Antibody Fv variants against bis(5'-nucleosyl)-tetraphosphatase [asymmetrical]

Target, bis(5'-nucleosyl)-tetraphosphatase [asymmetrical]: MPTEKSVGAIIYNRGKYLLLHYPQGHWGFPKGHIEKGETHMQTLRREVEEETGLVDLFQVKGFKEVIHYFFRKQGKIVYKEVTYYLFENNETKVTLSDEHDGFDWLPFHEAMARLTFQNAKEVLRKANAFIEESKKV

Starting Fv, numbered sequentially along each chain: VH: EVQLVQSGAEVKKPGASVKVSCKASGYTFTSYDMHWVRQAPGQGLEWIGGIIVVIGRPIYRRKFQGRVTMTADTSTSTVYMELSSLRSEDTAVYYCARAKNETFDYWGQGTLVTVSS VL: DVQVTQSPSSLSASVGDRVTITCRSSQSLTDDDGNNYLSWYLHKPGKAPQLLIYEGSNLYSGVPDRFSGSGSGTDFTLTISSLQPEDFATYYCMQNKVRPRTFGQGTKVEIK

All structures and outcomes were computed rather than measured, with each effect reflecting how a structure prediction model rated the interface.

In trial 1, heavy Ile55Leu + Arg57Lys gave a predicted gain over the starting Fv. Heavy Ile55 had only grazed the target, whereas leucine packed against target Trp27 and Gly102, suggesting that its branching suited this surface better. Heavy Lys57 kept the arginine's hydrogen bond to the backbone of target Asp101. The mutations were not tested separately, and both entered the parent sequence.

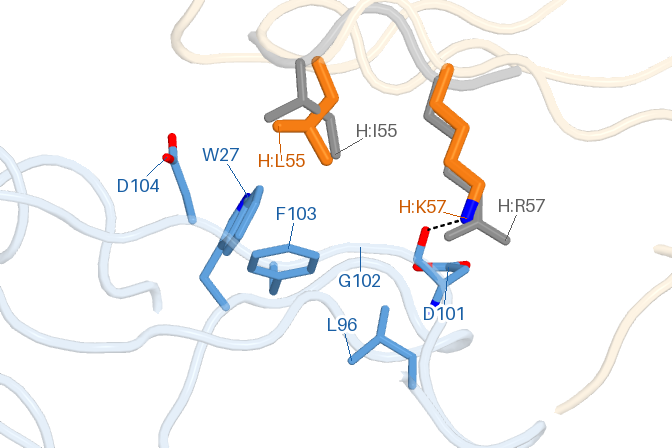
Heavy Ile55Leu + Arg57Lys near target Trp27, Asp101 and Gly102, with old side chains in gray, new ones in orange and target residues in blue. Each close-up shows one of several predicted models, with close polar atoms joined by dashes; some don't hold up in repeat predictions, and the text doesn't count them.

Trial 2, heavy Val54Trp + heavy Ile59Tyr + light Gly34Ile, came out far behind the parent sequence in the prediction. Heavy Val54 had rested on target Arg114 and heavy Ile59 on target Asp101, while light Gly34 had brushed target Phe71. All three replacements added bulk, so crowding was plausible, but the variant could not be placed reliably on the target.

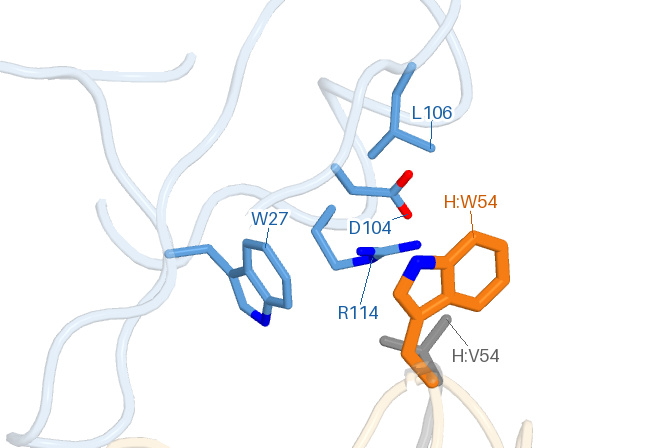
Heavy Val54Trp, overlaid on the parent pose, near target Trp27 and Arg114.

Light Asp33Tyr + Asn35Met + Arg99Tyr produced a large predicted loss in trial 3. In the parent sequence, light Asp33 formed salt bridges with target Lys31 and Lys80, and light Arg99 formed one with target Asp101. Light Asn35 scarcely reached target Phe117. No dependable complex emerged, but neutral tyrosines could not have preserved those charge pairings.

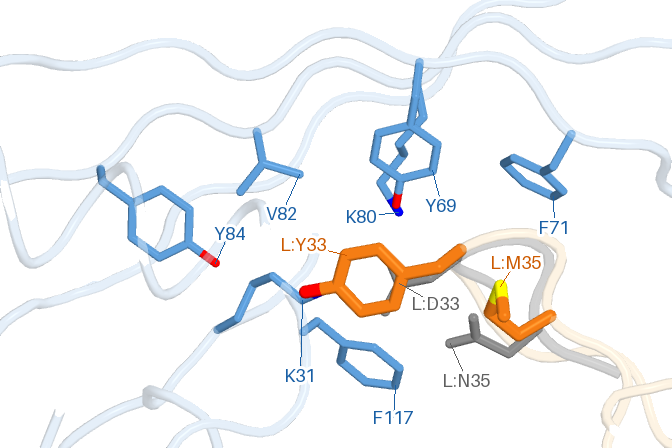
Light Asp33Tyr + Asn35Met, overlaid on the parent pose, near target Lys31, Lys80 and Phe117.

Trial 4 combined heavy Ile52Val + light Arg99Met and fell far behind in the prediction. Heavy Ile52 had packed against target His21 and Asp101, and light Arg99 had engaged target Pro23 as well as Asp101. Shortening one and neutralizing the other may have loosened this patch, although the variant's binding geometry was uncertain.

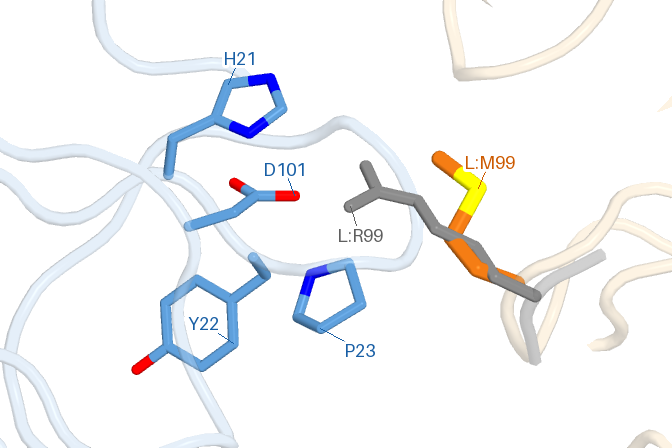
Light Arg99Met, overlaid on the parent pose, near target Pro23 and Asp101.

In trial 5, heavy Val53Arg + light Asn58Val + light Lys97Tyr brought a large predicted gain. Light Tyr97 retained the backbone hydrogen bond to target Gln24 and added packing against it. Neither of the other positions touched the target consistently, before or after. Nearby, heavy Val54 gained packing with target His21 and Gly102, and heavy Leu55 with target Asp101, while heavy Asp33 and Ile52 lost their contacts. No single mutation could be credited, and all three joined the parent sequence.

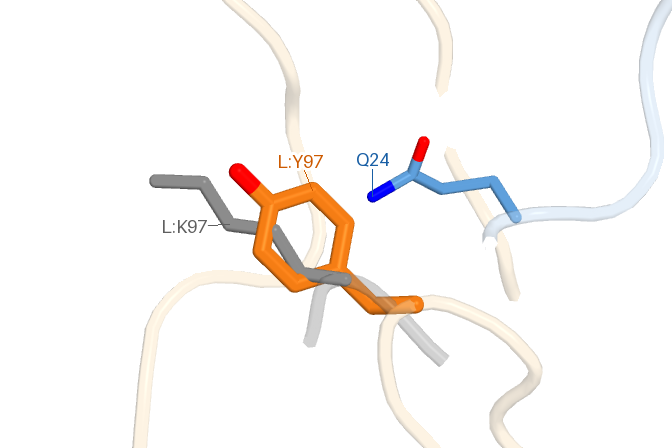
Light Lys97Tyr beside target Gln24.

Trial 6 tested heavy Glu102Gly + light Val58Asn + light Tyr97Lys, with a large predicted loss. Heavy Glu102 had lain against target Gln24 and Gly25, and light Tyr97 against target Gln24. The mutations replaced both side chains, but without a trustworthy model of the variant, the loss could not be traced to those contacts.

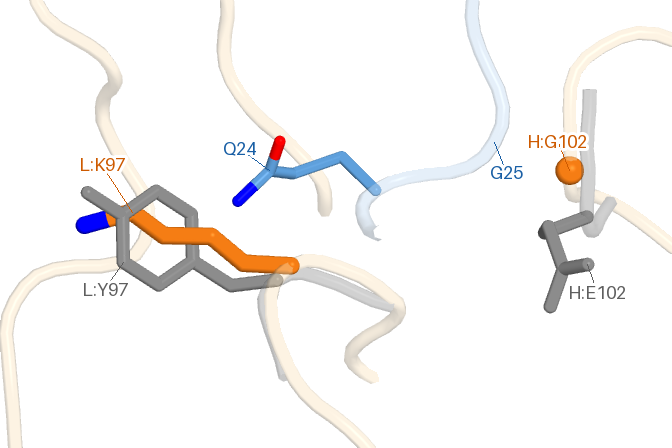
Heavy Glu102Gly + light Tyr97Lys, overlaid on the parent pose, near target Gln24 and Gly25.

Heavy Val54Leu + light Tyr97Trp + light Arg99Ile left trial 7 far behind in the prediction. Heavy Val54 had fitted against target His21, Trp27 and Gly102, where leucine may have been too long. Light Trp97 enlarged the ring next to target Gln24, and light Ile99 lacked the charge that had paired with target Asp101. The new contacts could not be established.

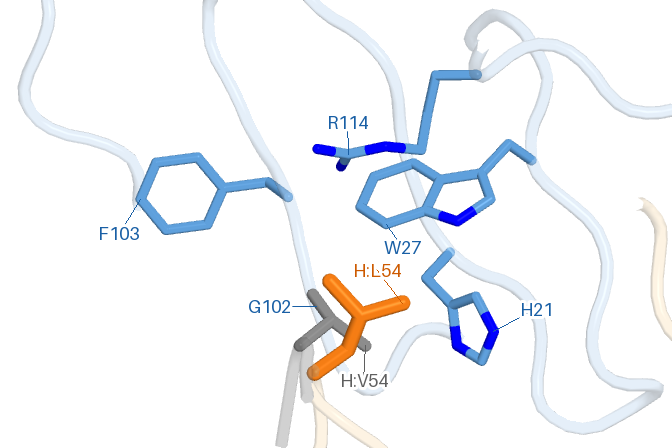
Heavy Val54Leu near target His21, Trp27 and Gly102.

For trial 8, heavy Glu102Thr + light Gly34Trp + light Asn35Met, the result was a large predicted loss. Heavy Glu102 had packed against target Gln24 and Gly25, and light Asn35 against target Phe117. Replacing light Gly34, at the edge of target Phe71, with tryptophan could have crowded or reshaped light CDR1, though no reliable structure was available to confirm this.

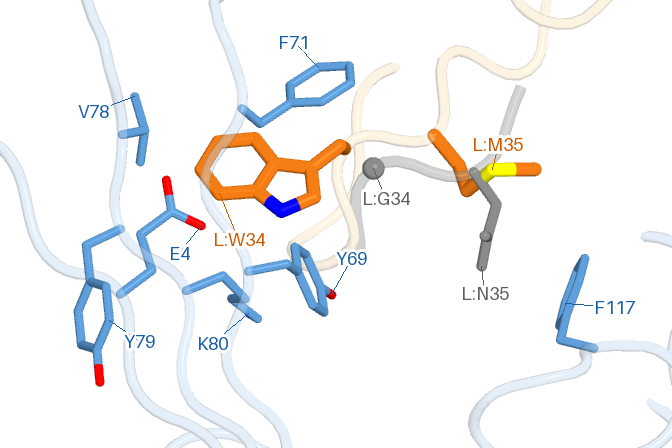
Light Gly34Trp + Asn35Met near target Tyr69, Phe71 and Phe117.

Trial 9, heavy Glu102Gly + light Tyr97Lys, came out far behind in the prediction. It repeated the changes made around target Gln24 in trial 6 while keeping light Val58, and again yielded no well-defined complex. The light-chain reversion at position 58 was therefore not needed for the loss.

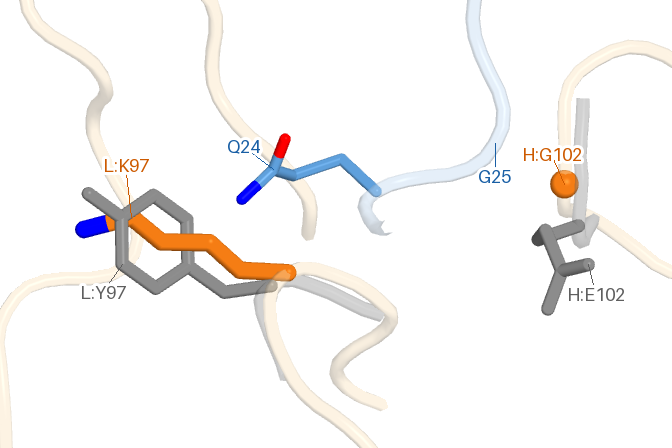
Heavy Glu102Gly + light Tyr97Lys beside target Gln24 and Gly25, overlaid on the parent pose.

In trial 10, heavy Asn101Pro + Glu102Gly led to a large predicted loss. Heavy Asn101 had packed against and hydrogen-bonded to target Thr116, and proline has no equivalent polar group. Adjacent proline and glycine might also have altered the path of heavy CDR3 past target Gln24 and Gly25, but the variant's placement remained unresolved.

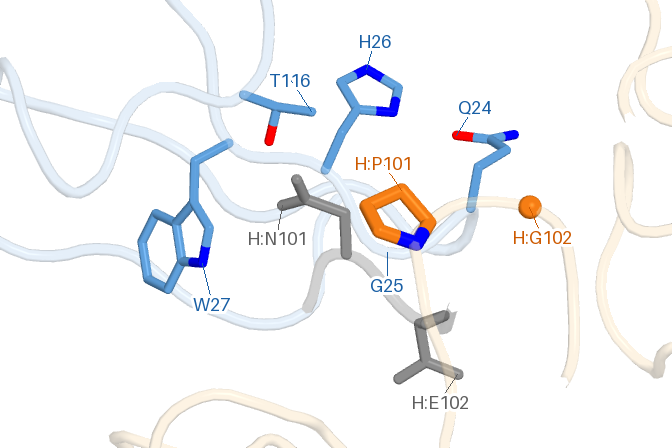
Heavy Asn101Pro + Glu102Gly near target Gln24, Gly25 and Thr116.

With light Asp33Met + Gly34Val + Arg99Leu, trial 11 ended far behind in the prediction and gave no convincing binding mode. As in trial 3, the charged partners of target Lys31, Lys80 and Asp101 were removed together. Hydrophobic replacements probably suited these residues poorly, and valine may also have restricted the loop at light position 34.

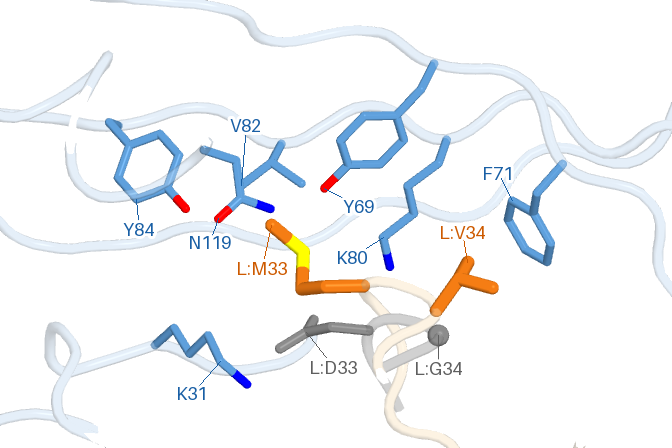
Light Asp33Met + Gly34Val near target Lys31, Tyr69, Phe71 and Lys80.

Trial 12, heavy Arg53Val + heavy Glu102Gly + light Tyr97Lys, came out ahead in the prediction and became the parent sequence. Heavy Gly102 only skimmed target Gln24 and Gly25, and light Lys97 kept the backbone hydrogen bond to target Gln24 without the tyrosine's packing. Heavy Asp33 regained its hydrogen bond to target His21, and heavy Ile52 its packing with target His21 and Asp101, while heavy Val54 left target His21, Trp27 and Gly102.

This variant differed from that of trial 9 only at heavy position 53, so valine was strongly favored over arginine in this background. Since neither residue made steady contact with the target, the effect was presumably indirect, perhaps through the shape of heavy CDR2.

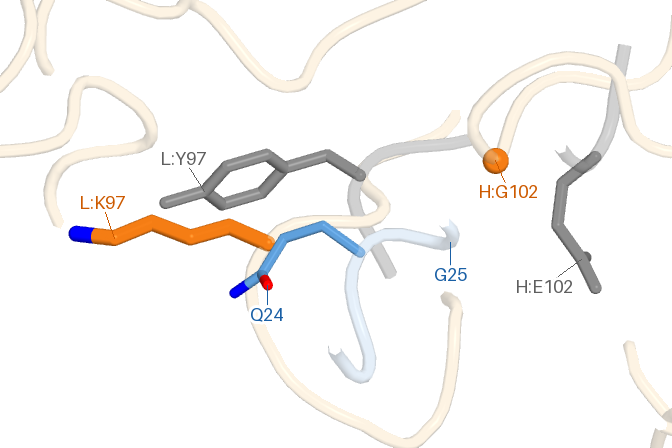
Heavy Glu102Gly + light Tyr97Lys near target Gln24 and Gly25.

Heavy Val54Phe + heavy Phe104Leu + light Arg99Leu gave a large predicted loss in trial 13. Heavy Phe54 kept the valine's packing with target Arg114 and also reached target Trp27 and Leu106. Light Leu99 packed against target Pro23, whereas the arginine had by now only grazed target Asp98 and Asp101. Heavy position 104 had no stable target contact with either side chain, and light Arg101 lost its hydrogen bond to the backbone of target Gln24. With packing increased overall, the contacts did not readily explain so large a loss.

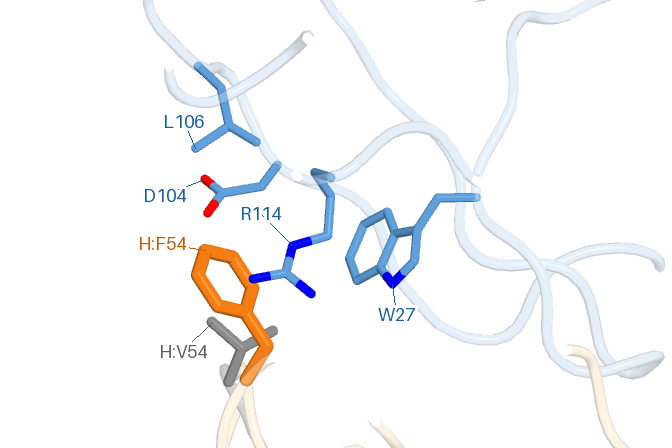
Heavy Val54Phe near target Trp27, Leu106 and Arg114.

In trial 14, heavy Asp33Arg + heavy Asn101Gln + light Asp33Gly fell far behind in the prediction. The mutations reversed the charge of the residue bonded to target His21, lengthened the one against target Thr116, and removed the carboxylate paired with target Lys31 and Lys80. Any of these could have contributed, and the complex was too uncertain to distinguish among them.

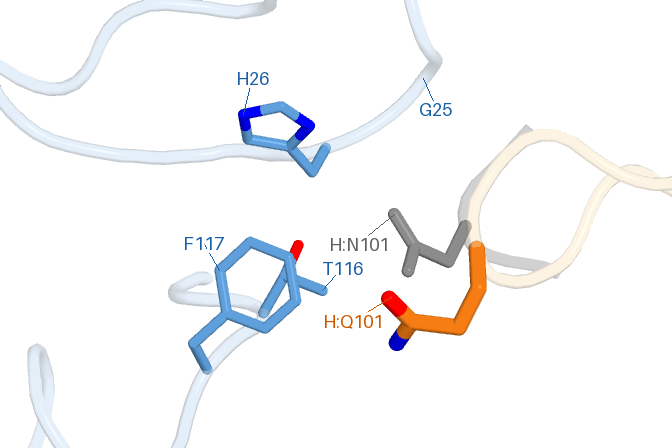
Heavy Asn101Gln, overlaid on the parent pose, near target His26 and Thr116.

Trial 15 introduced heavy Ile52Ser + heavy Leu55Val + light Asp32Asn and showed a large predicted loss. Heavy Ile52 had packed against target His21 and Asp101, and heavy Leu55 against target Trp27 and Asp104, so smaller side chains may have left gaps. Light Asp32 had bonded to target Lys80 through its backbone, which asparagine could in principle also do. The variant's own contacts could not be assigned.

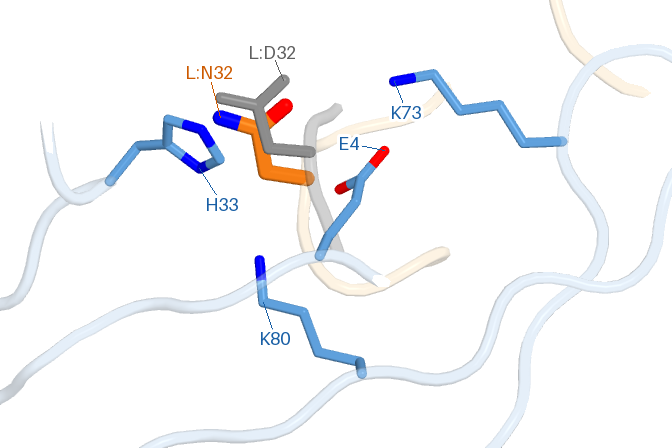
Light Asp32Asn near target Glu4, His33, Lys73 and Lys80.

The best design overall was that of trial 12: VH: EVQLVQSGAEVKKPGASVKVSCKASGYTFTSYDMHWVRQAPGQGLEWIGGIIVVLGKPIYRRKFQGRVTMTADTSTSTVYMELSSLRSEDTAVYYCARAKNGTFDYWGQGTLVTVSS VL: DVQVTQSPSSLSASVGDRVTITCRSSQSLTDDDGNNYLSWYLHKPGKAPQLLIYEGSVLYSGVPDRFSGSGSGTDFTLTISSLQPEDFATYYCMQNKVRPRTFGQGTKVEIK

It carried heavy Ile55Leu + heavy Arg57Lys + heavy Glu102Gly + light Asn58Val and came out far ahead of the starting Fv in the prediction. Its interface was modelled with moderate confidence.

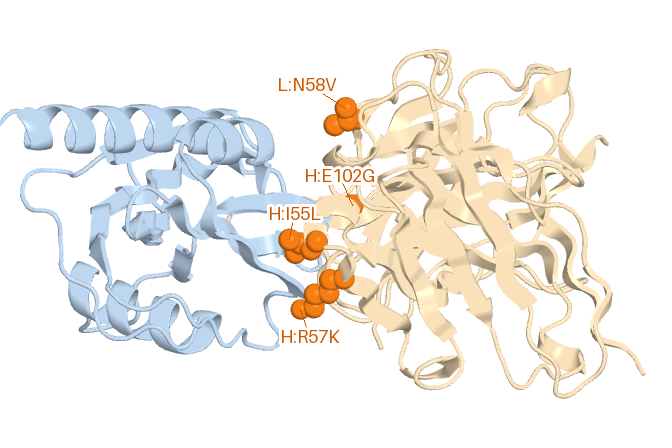
The whole final complex, with the target in pale blue, the binder in pale orange and side chains that differ from the start as orange spheres.

The predictions favored medium-sized aliphatic side chains in heavy CDR2: Ile52 against target His21 and Asp101, Val54 against target Arg114, Leu55 against target Trp27 and Asp104, and Ile59 against target Asp101. Among polar contacts, they favored an acidic light Asp33 facing target Lys31, Lys80 and Tyr69. The best design also had hydrogen bonds from heavy Asp33 to target His21 and from heavy Lys57 to the backbone of target Asp101, with heavy Asn101 resting on target Thr116. Light Tyr37, Asn96, Lys97 and Arg101 held the target loop at Pro23 and Gln24, largely through hydrogen bonds involving backbone atoms. Heavy Gly102 was favored only alongside heavy Val53.

The predictions disfavored variants that enlarged heavy Val54 or light Gly34, shortened heavy Ile52, replaced heavy Asn101, or removed the charge of light Asp33 or Arg99. These mutations always came with others, so their individual costs remained inferences.